Client: My target is an OmpR family response regulator from Burkholderiales, possibly just one domain, and my binder is a nanobody.

Target: MPLTTAEFHLLRALLENANRVLSRNQLMDLTRREGDFVFDRSIDTQISRLRKKLEFDPRRPQMLKTVRGDGYLLTARTVAGTA

Starting design: QVQLVESGGGPVEAGGSLRLSCAASGRTSSIILVAWFRQAPGKEREFLSVLRSKNGSSSIADSVKGRFTMSRDPAKITVYLQMNGLKPEDTAVYYCAALVPDIRPGKGDYEPSFDWGQGTQVTVSS

Predicted starting complex, target first:
């Protein structure tokens, strides 16, 4: 199954801001702008769905991390010499 | 470690088509996803599309949906971005990136990394 519209926009926001913590409000704002999209579910639910699709073990996320009190981030080491 | 090489860029007239290739080598069986980005001069890098390695499914940004599609070859080592109906605003350097685990021997954990290609220039003239 491809990503849902909500999952795609959320992943886009996280990838474009990799290694930066994004608050729930920042994630809602970034994802809401695409085509007047309106979330029908919380950011927390959407992160859980992305983890199930992208993490090796969604109960032990290594990439899509929660920063308690602050929000979420996609953490991935950038290989030297890339853009 | 995965090495990525983009190709297929170049000059093209508005309304034309190009197919970009992202050839992967190295530990390609470890790739979790492959994504296409583009960066126009003076702008931030824009996420365009993603293909999930496990099942080959892809998703495309709304801004290019209907014009761009993502696919891969049957051997799963080359990923493509088909670009149709090209416009001058599509002029950019196009990058592919792979998200891979970097499994440390003897650790049992991994640290994901983005392995990026060098980019291929697409220039769309009026």
């Amino acid at each position: 199954m491809p990503l849902t519209t909500a999952e795609f926009h959320l992943l886009r926001a996280l990838l474009e801001n990799a290694n930066r913590v994004l608050s729930r409000n920042q994630l809602m704002d970034l994802t809401r702008r695409e085509g007047d999209f309106v979330f029908d579910r919380s950011i927390d639910t959407q992160i859980s769905r992305l983890r199930k699709k992208l993490e090796f073990d969604p109960r032990r996320p290594q990439m899509l991390k929660t920063v308690r009190g602050d929000g979420y981030l996609l953490t991935a080491r950038t290989v030297a010499g890339t853009a | 470690q995965v090495q990525l090489v983009e190709s297929g860029g170049g000059p093209v007239e508005a309304g034309g088509s190009l197919r970009l290739s992202c050839a992967a080598s190295g530990r390609t069986s470890s790739i979790i996803l492959v994504a296409w980005f583009r960066q126009a001069p003076g702008k931030e890098r824009e996420f365009l599309s993603v293909l999930r390695s496990k099942n080959g499914s892809s998703s495309i940004a709304d801004s290019v949906k209907g014009r761009f599609t993502m696919s891969r070859d049957p051997a799963k080592i080359t990923v493509y971005l088909q670009m149709n109906g090209l416009k001058p605003e599509d002029t950019a350097v196009y990058y592919c990136a792979a998200l891979v685990p970097d499994i440390r021997p003897g650790k049992g954990d991994y640290e994901p990394s983005f392995d990026w290609g060098q980019g291929t220039q697409v220039t769309v003239s009026s």

How does the nanobody sit?

Consultant: Every structure and binding outcome here is predicted from modeled complexes, not measured. Numbering is sequential along each chain, without an antibody scheme.

The binder's framework Phe47 lies against a target helix bearing Phe8, Arg12, Leu15 and Glu16. CDR2 hydrogen-bonds to the backbone of target Met1, Leu3 and Lys53. CDR3 covers target Gln62 and Met63 and pairs backbone to backbone with the strand carrying Arg77 and Val79.

Client: Does P112R enhance binding?

Consultant: No, predicted binding is about the same. This CDR3 proline rests on target Gln62 and Met63 and shares a backbone hydrogen bond with Arg77. The arginine design cannot be placed reliably, so its contacts are unknown. The start remains the parent sequence, the best so far, on which the next design is built.

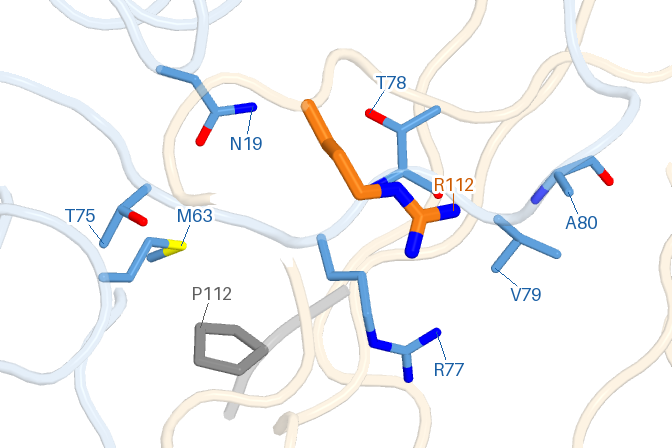
P112R overlaid on the earlier pose near target Met63 and Arg77, with the old side chain gray, the new orange and target residues blue. In every panel, a dashed line is a polar contact in that particular model; only those that persist from model to model count as bonds in the text.

Client: What's the verdict on R52M, Y110H and F114V together?

Consultant: Neutral, with little predicted change. In CDR2, Met52 loses arginine's hydrogen bonds to the target backbone but touches Lys53 and Leu54. In CDR3, His110 leaves target Gln62, while Val114 gives up Leu15 and Ala76 but retains the strand pairing. Individual effects cannot be separated, and none is kept.

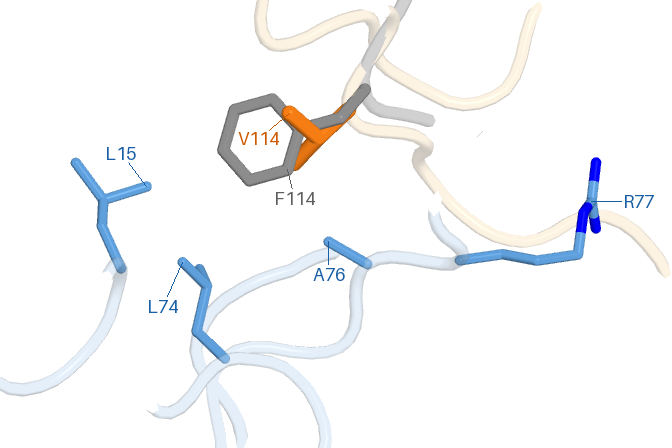
F114V near target Leu15, Ala76 and Arg77.

Client: Is I32A worth synthesizing for tighter binding?

Consultant: Probably not; predicted binding looks unchanged. In CDR1, Ile32 grazes target Leu54, whereas alanine meets Met63 as the binder repositions. Binder Leu99 gains target Leu15 and Ala76, but binder Pro112 loses its bond to target Arg77, perhaps an even trade.

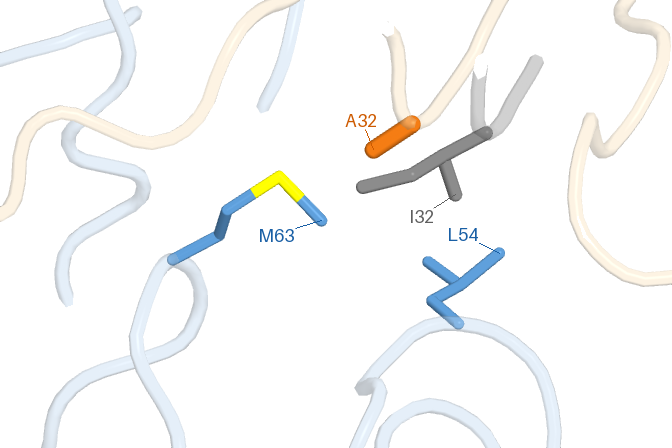
I32A beside target Leu54 and Met63.

Client: Does L99F enhance binding?

Consultant: No, modeled binding is essentially unaltered. The larger ring at this CDR3 position adds target Gln62 to the existing Met63 contact. However, the binder moves, and its Tyr110 loses that same glutamine while its Pro112 loses Met63 and Arg77.

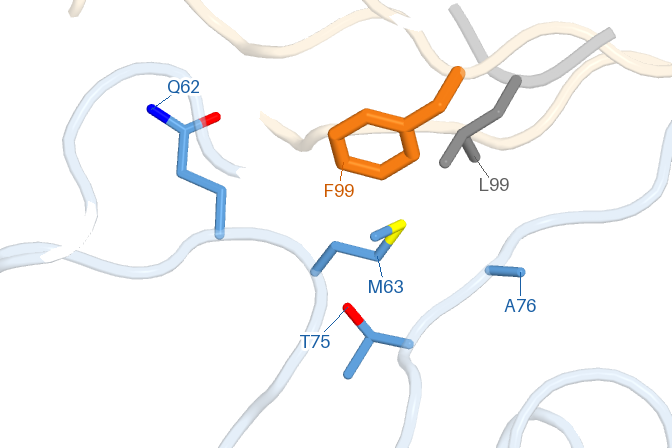
L99F beside target Gln62 and Met63.

Client: What's the verdict on L99V?

Consultant: Neutral in the prediction. Valine keeps target Met63 and adds Ala76. The binder resettles, its Val100 bonding to the backbone of target Arg77 while its Phe47 loses target Glu16. Position 99 seems to accept hydrophobic side chains of several sizes.

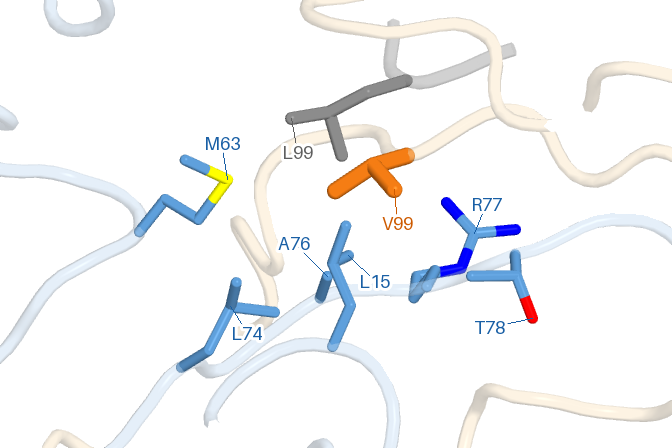
L99V near target Met63, Ala76 and Arg77.

Client: Is S113T worth making?

Consultant: Probably not, as computed binding hardly changes. Serine and threonine both lie against target Arg77, so the extra methyl apparently adds little to this CDR3 contact. The parent sequence is still the start.

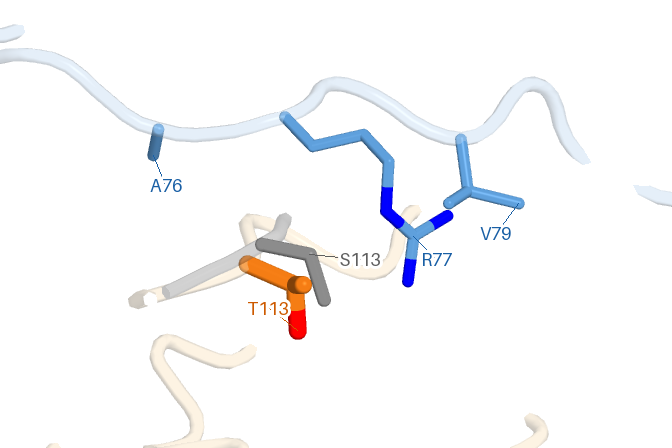
S113T beside target Arg77 and Val79.

Client: Does P101Y enhance binding?

Consultant: Yes, predicted binding improves greatly. This CDR3 proline makes no lasting contact, whereas tyrosine reaches target Glu55, Phe56, Gln62 and Met63 and hydrogen-bonds to Glu55. An aromatic ring with a polar tip plausibly suits that mix of greasy and polar groups. Binder Trp116 also gains a backbone bond with target Val79. This becomes the parent sequence.

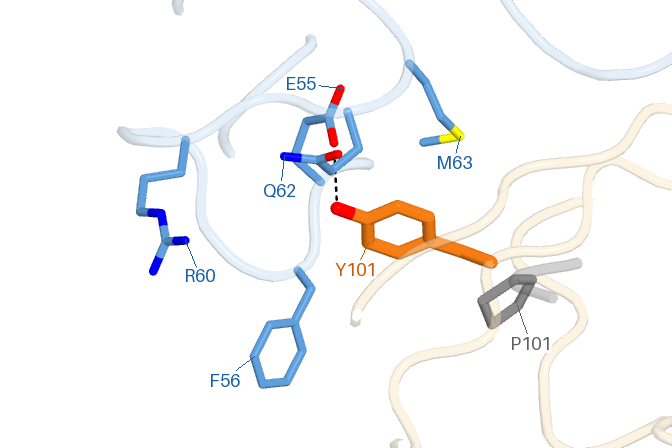
P101Y among target Glu55, Phe56, Gln62 and Met63.

Client: What's the verdict on S113Y?

Consultant: Unfavourable, with weaker predicted binding. Tyrosine adds target Val79 to serine's Arg77 contact, but binder Tyr101 loses its hydrogen bond to target Glu55 and binder Tyr110 loses target Phe56. In this parent sequence, the ring may unsettle the rest of CDR3. Serine stays.

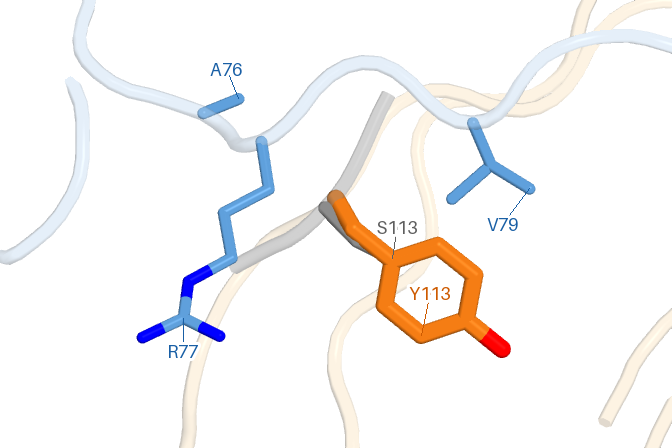
S113Y beside target Arg77 and Val79.

Client: Is R104D worth synthesizing?

Consultant: No, it is predicted to bind worse. Neither side chain at this CDR3 position holds on to the target, but binder Glu111 loses a salt bridge with target Arg77. The charge reversal may act indirectly through this version of the loop. It is dropped.

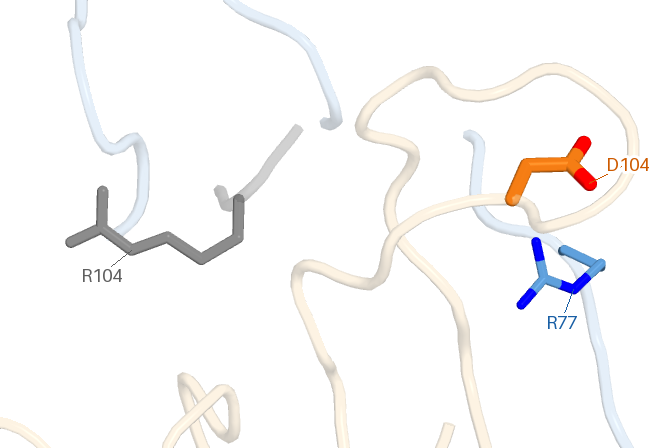
R104D near target Arg77, with the old binder overlaid on the new pose.

Client: Does Y110L enhance binding?

Consultant: Yes, modeled binding improves. Tyr110 lies against target Phe56 and Gln62, while leucine only brushes them, so the contacts don't explain the gain. A smaller neighbour might suit binder Tyr101, which uses the same patch, but that is conjecture. Y110L joins the parent sequence.

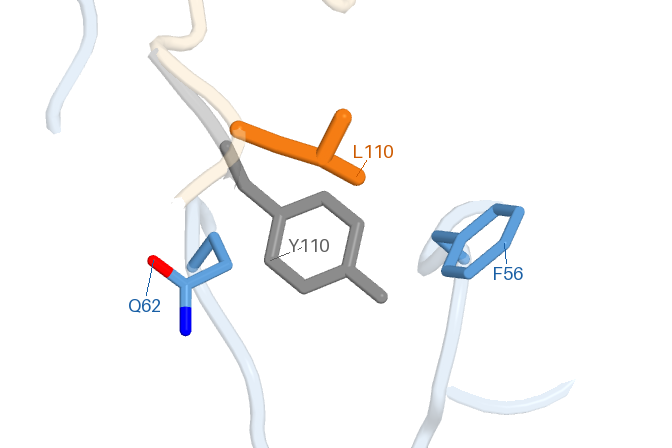
Y110L near target Phe56 and Gln62.

Client: What's the verdict on S59A, L99P and D115G?

Consultant: Unfavourable: predicted binding weakens, and the binder docks differently. CDR2 position 59 leaves target Phe8, position 99 moves from target Met63 and Leu74 to Phe8 and Arg12, and position 115 lets go of target Val79. Proline restricts a backbone and glycine loosens it, which could reshape CDR3, but no single substitution can be blamed. All are discarded.

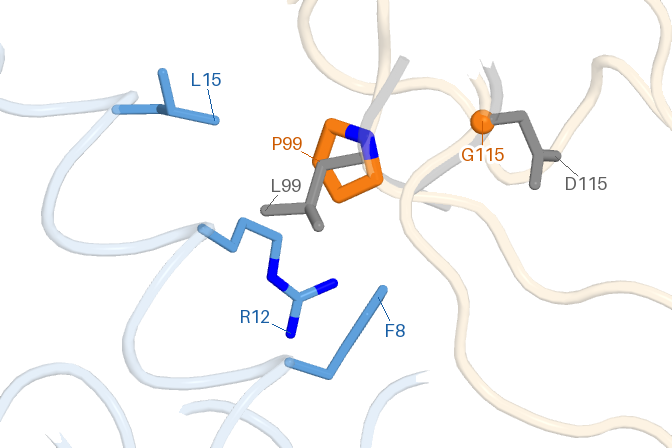
L99P and D115G with target Phe8, Arg12 and Leu15, the old binder overlaid on the new pose.

Client: Is S113N worth making?

Consultant: No, it is expected to bind far worse. The binder shifts, taking position 113 from target Arg77 to a faint contact with Met1, Pro2 and Leu3. Binder Pro112 loses its backbone bond to target Arg77. Size alone is an unlikely cause, since tyrosine costs less; asparagine may favor a backbone shape unsuited to strand pairing. Serine stays.

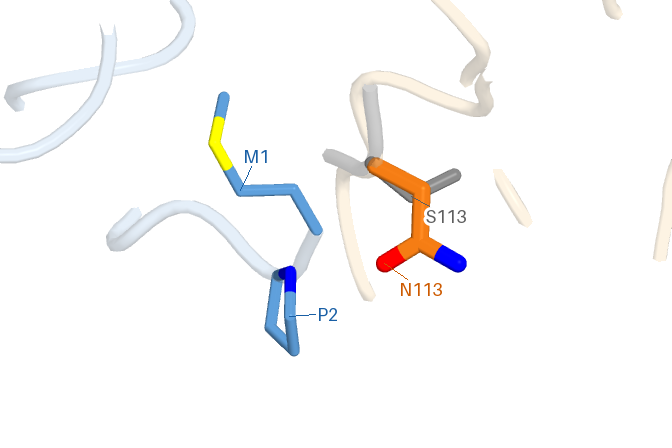
S113N near target Met1 and Pro2, with the old binder overlaid on the new pose.

Client: Does N55D enhance binding?

Consultant: No, predicted binding is about level. In CDR2, asparagine skims target Met1, while aspartate hydrogen-bonds to its backbone. An exposed bond like this may gain little over bonding to water. The parent sequence stands.

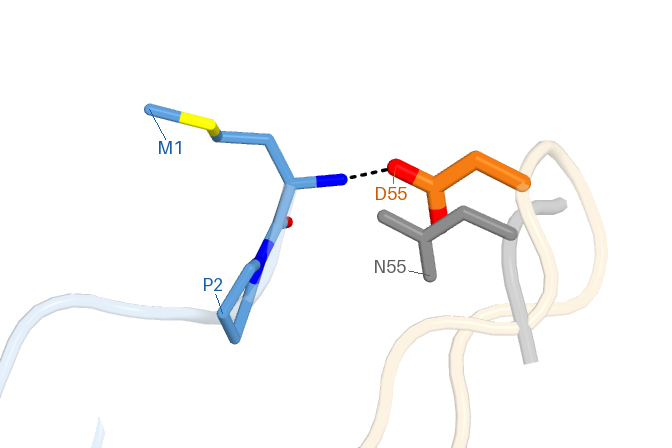
N55D beside target Met1 and Pro2.

Client: What's the verdict on N55D with K107Q and F114L?

Consultant: Favourable: computed binding improves. Asp55 again bonds to target Met1, and CDR3 position 107 has no stable contact as lysine or glutamine. Leu114 loses phenylalanine's contact with target Ala18 but keeps Leu15 and the backbone bonds to Arg77 and Val79. Since N55D alone is neutral, the gain presumably involves the other substitutions, though neither is isolated. All three enter the parent sequence.

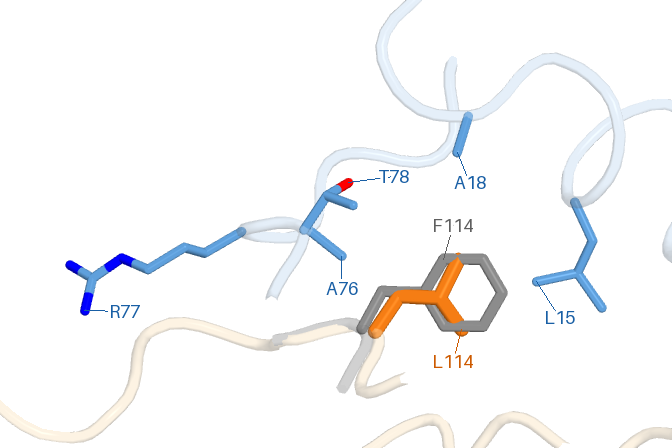
F114L near target Leu15, Ala18 and Arg77.

Client: Is a design with I32V, R104D and G106S worth synthesizing?

Consultant: Probably not; modeled binding looks unchanged. Ile32 now touches target Leu54 and Met63, and the shorter valine keeps only Leu54. CDR3 positions 104 and 106 remain unengaged. None is carried forward.

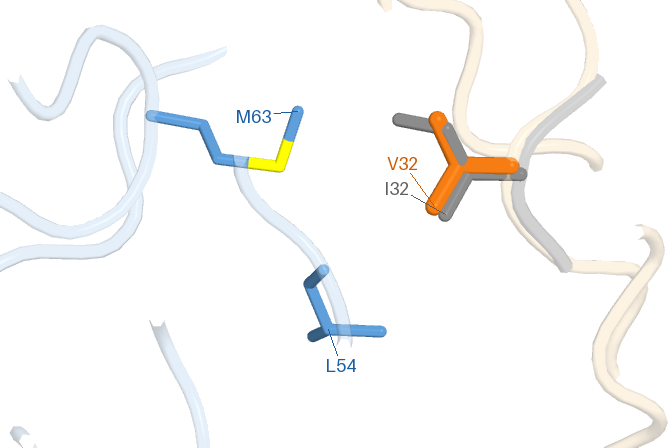
I32V beside target Leu54 and Met63.

Client: Does R104D alone enhance binding of this parent sequence?

Consultant: No, predicted binding is much the same. Position 104 still has no firm partner, though binder Ser59 gains a hydrogen bond to the backbone of target Leu3. The earlier penalty apparently depends on the surrounding sequence. Arginine stays.

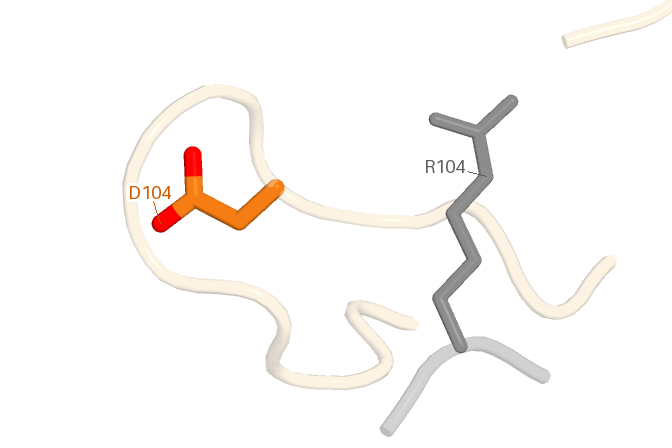
R104D with the old binder overlaid on the new pose and no target residue close enough to draw.

Client: What's the verdict on I32V, V100A and S113Y?

Consultant: Neutral, according to the prediction. Val32 retains target Leu54 and Met63, CDR3 position 100 goes from no regular contact to grazing Met63, and Tyr113 again adds Val79 to Arg77. The tyrosine's earlier cost is not evident, perhaps because of its companions or the altered parent sequence. The set is not kept.

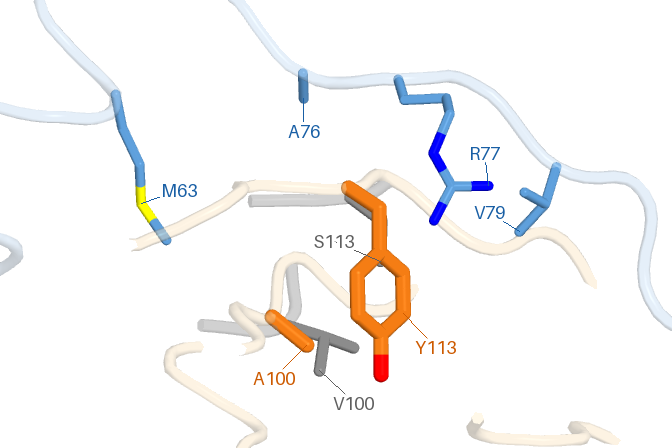
S113Y and V100A near target Met63, Arg77 and Val79.

Client: Is V100A worth making by itself?

Consultant: Probably not; expected binding barely differs. Neither valine nor alanine engages the target consistently. Binder Leu114 and Trp116 lose their backbone bonds to target Val79, and the contacts don't explain why this costs so little. Valine stays.

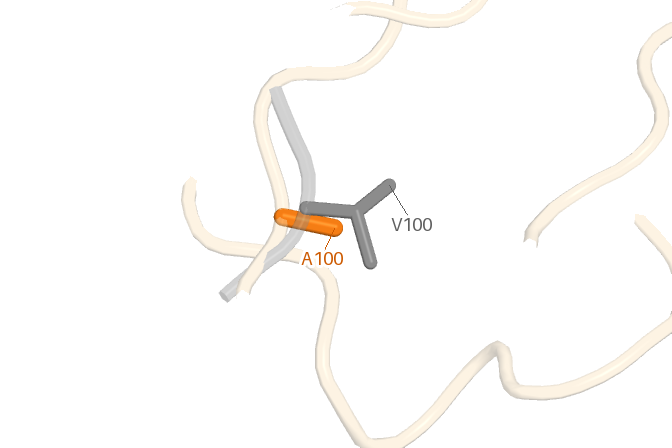
V100A, with no target residue close enough to draw.

Client: Which design is best overall?

Consultant: The one carrying N55D, P101Y, K107Q, Y110L and F114L. It is predicted to bind far better than the start, with moderate confidence in its modeled interface.

Final design: QVQLVESGGGPVEAGGSLRLSCAASGRTSSIILVAWFRQAPGKEREFLSVLRSKDGSSSIADSVKGRFTMSRDPAKITVYLQMNGLKPEDTAVYYCAALVYDIRPGQGDLEPSLDWGQGTQVTVSS

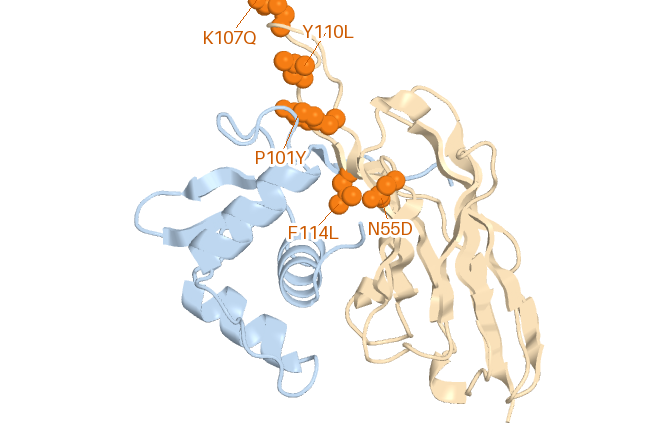
The final complex, target pale blue and binder pale orange, with side chains that differ from the start as orange spheres.

Client: What does this target want from a binder?

Consultant: The predictions favor covering its exposed hydrophobic patches while pairing with its strand. The clearest gain comes from tyrosine at binder position 101, which ends up against target Phe56 and Gln62, without its earlier Glu55 bond. Leucine is preferred to tyrosine at 110.

Binder Pro112, Leu114 and Trp116 supply backbone bonds along target Arg77, Val79 and Gly81, with a salt bridge from binder Glu111 to target Arg77. Hydrophobic binder residues cover the rest: Phe47 and Val50 on the target's Phe8 helix, Leu114 on target Leu15, and Ile32 and Leu99 around target Met63. Polar CDR2 side chains at 52, 55 and 57 meet the backbone of target Met1.

The models favor a small hydroxyl side chain at binder position 113 and argue against asparagine there, or combining S59A, L99P and D115G. Tyrosine at 113 and aspartate at 104 are at best neutral, and an added contact often brings no predicted gain when others are lost.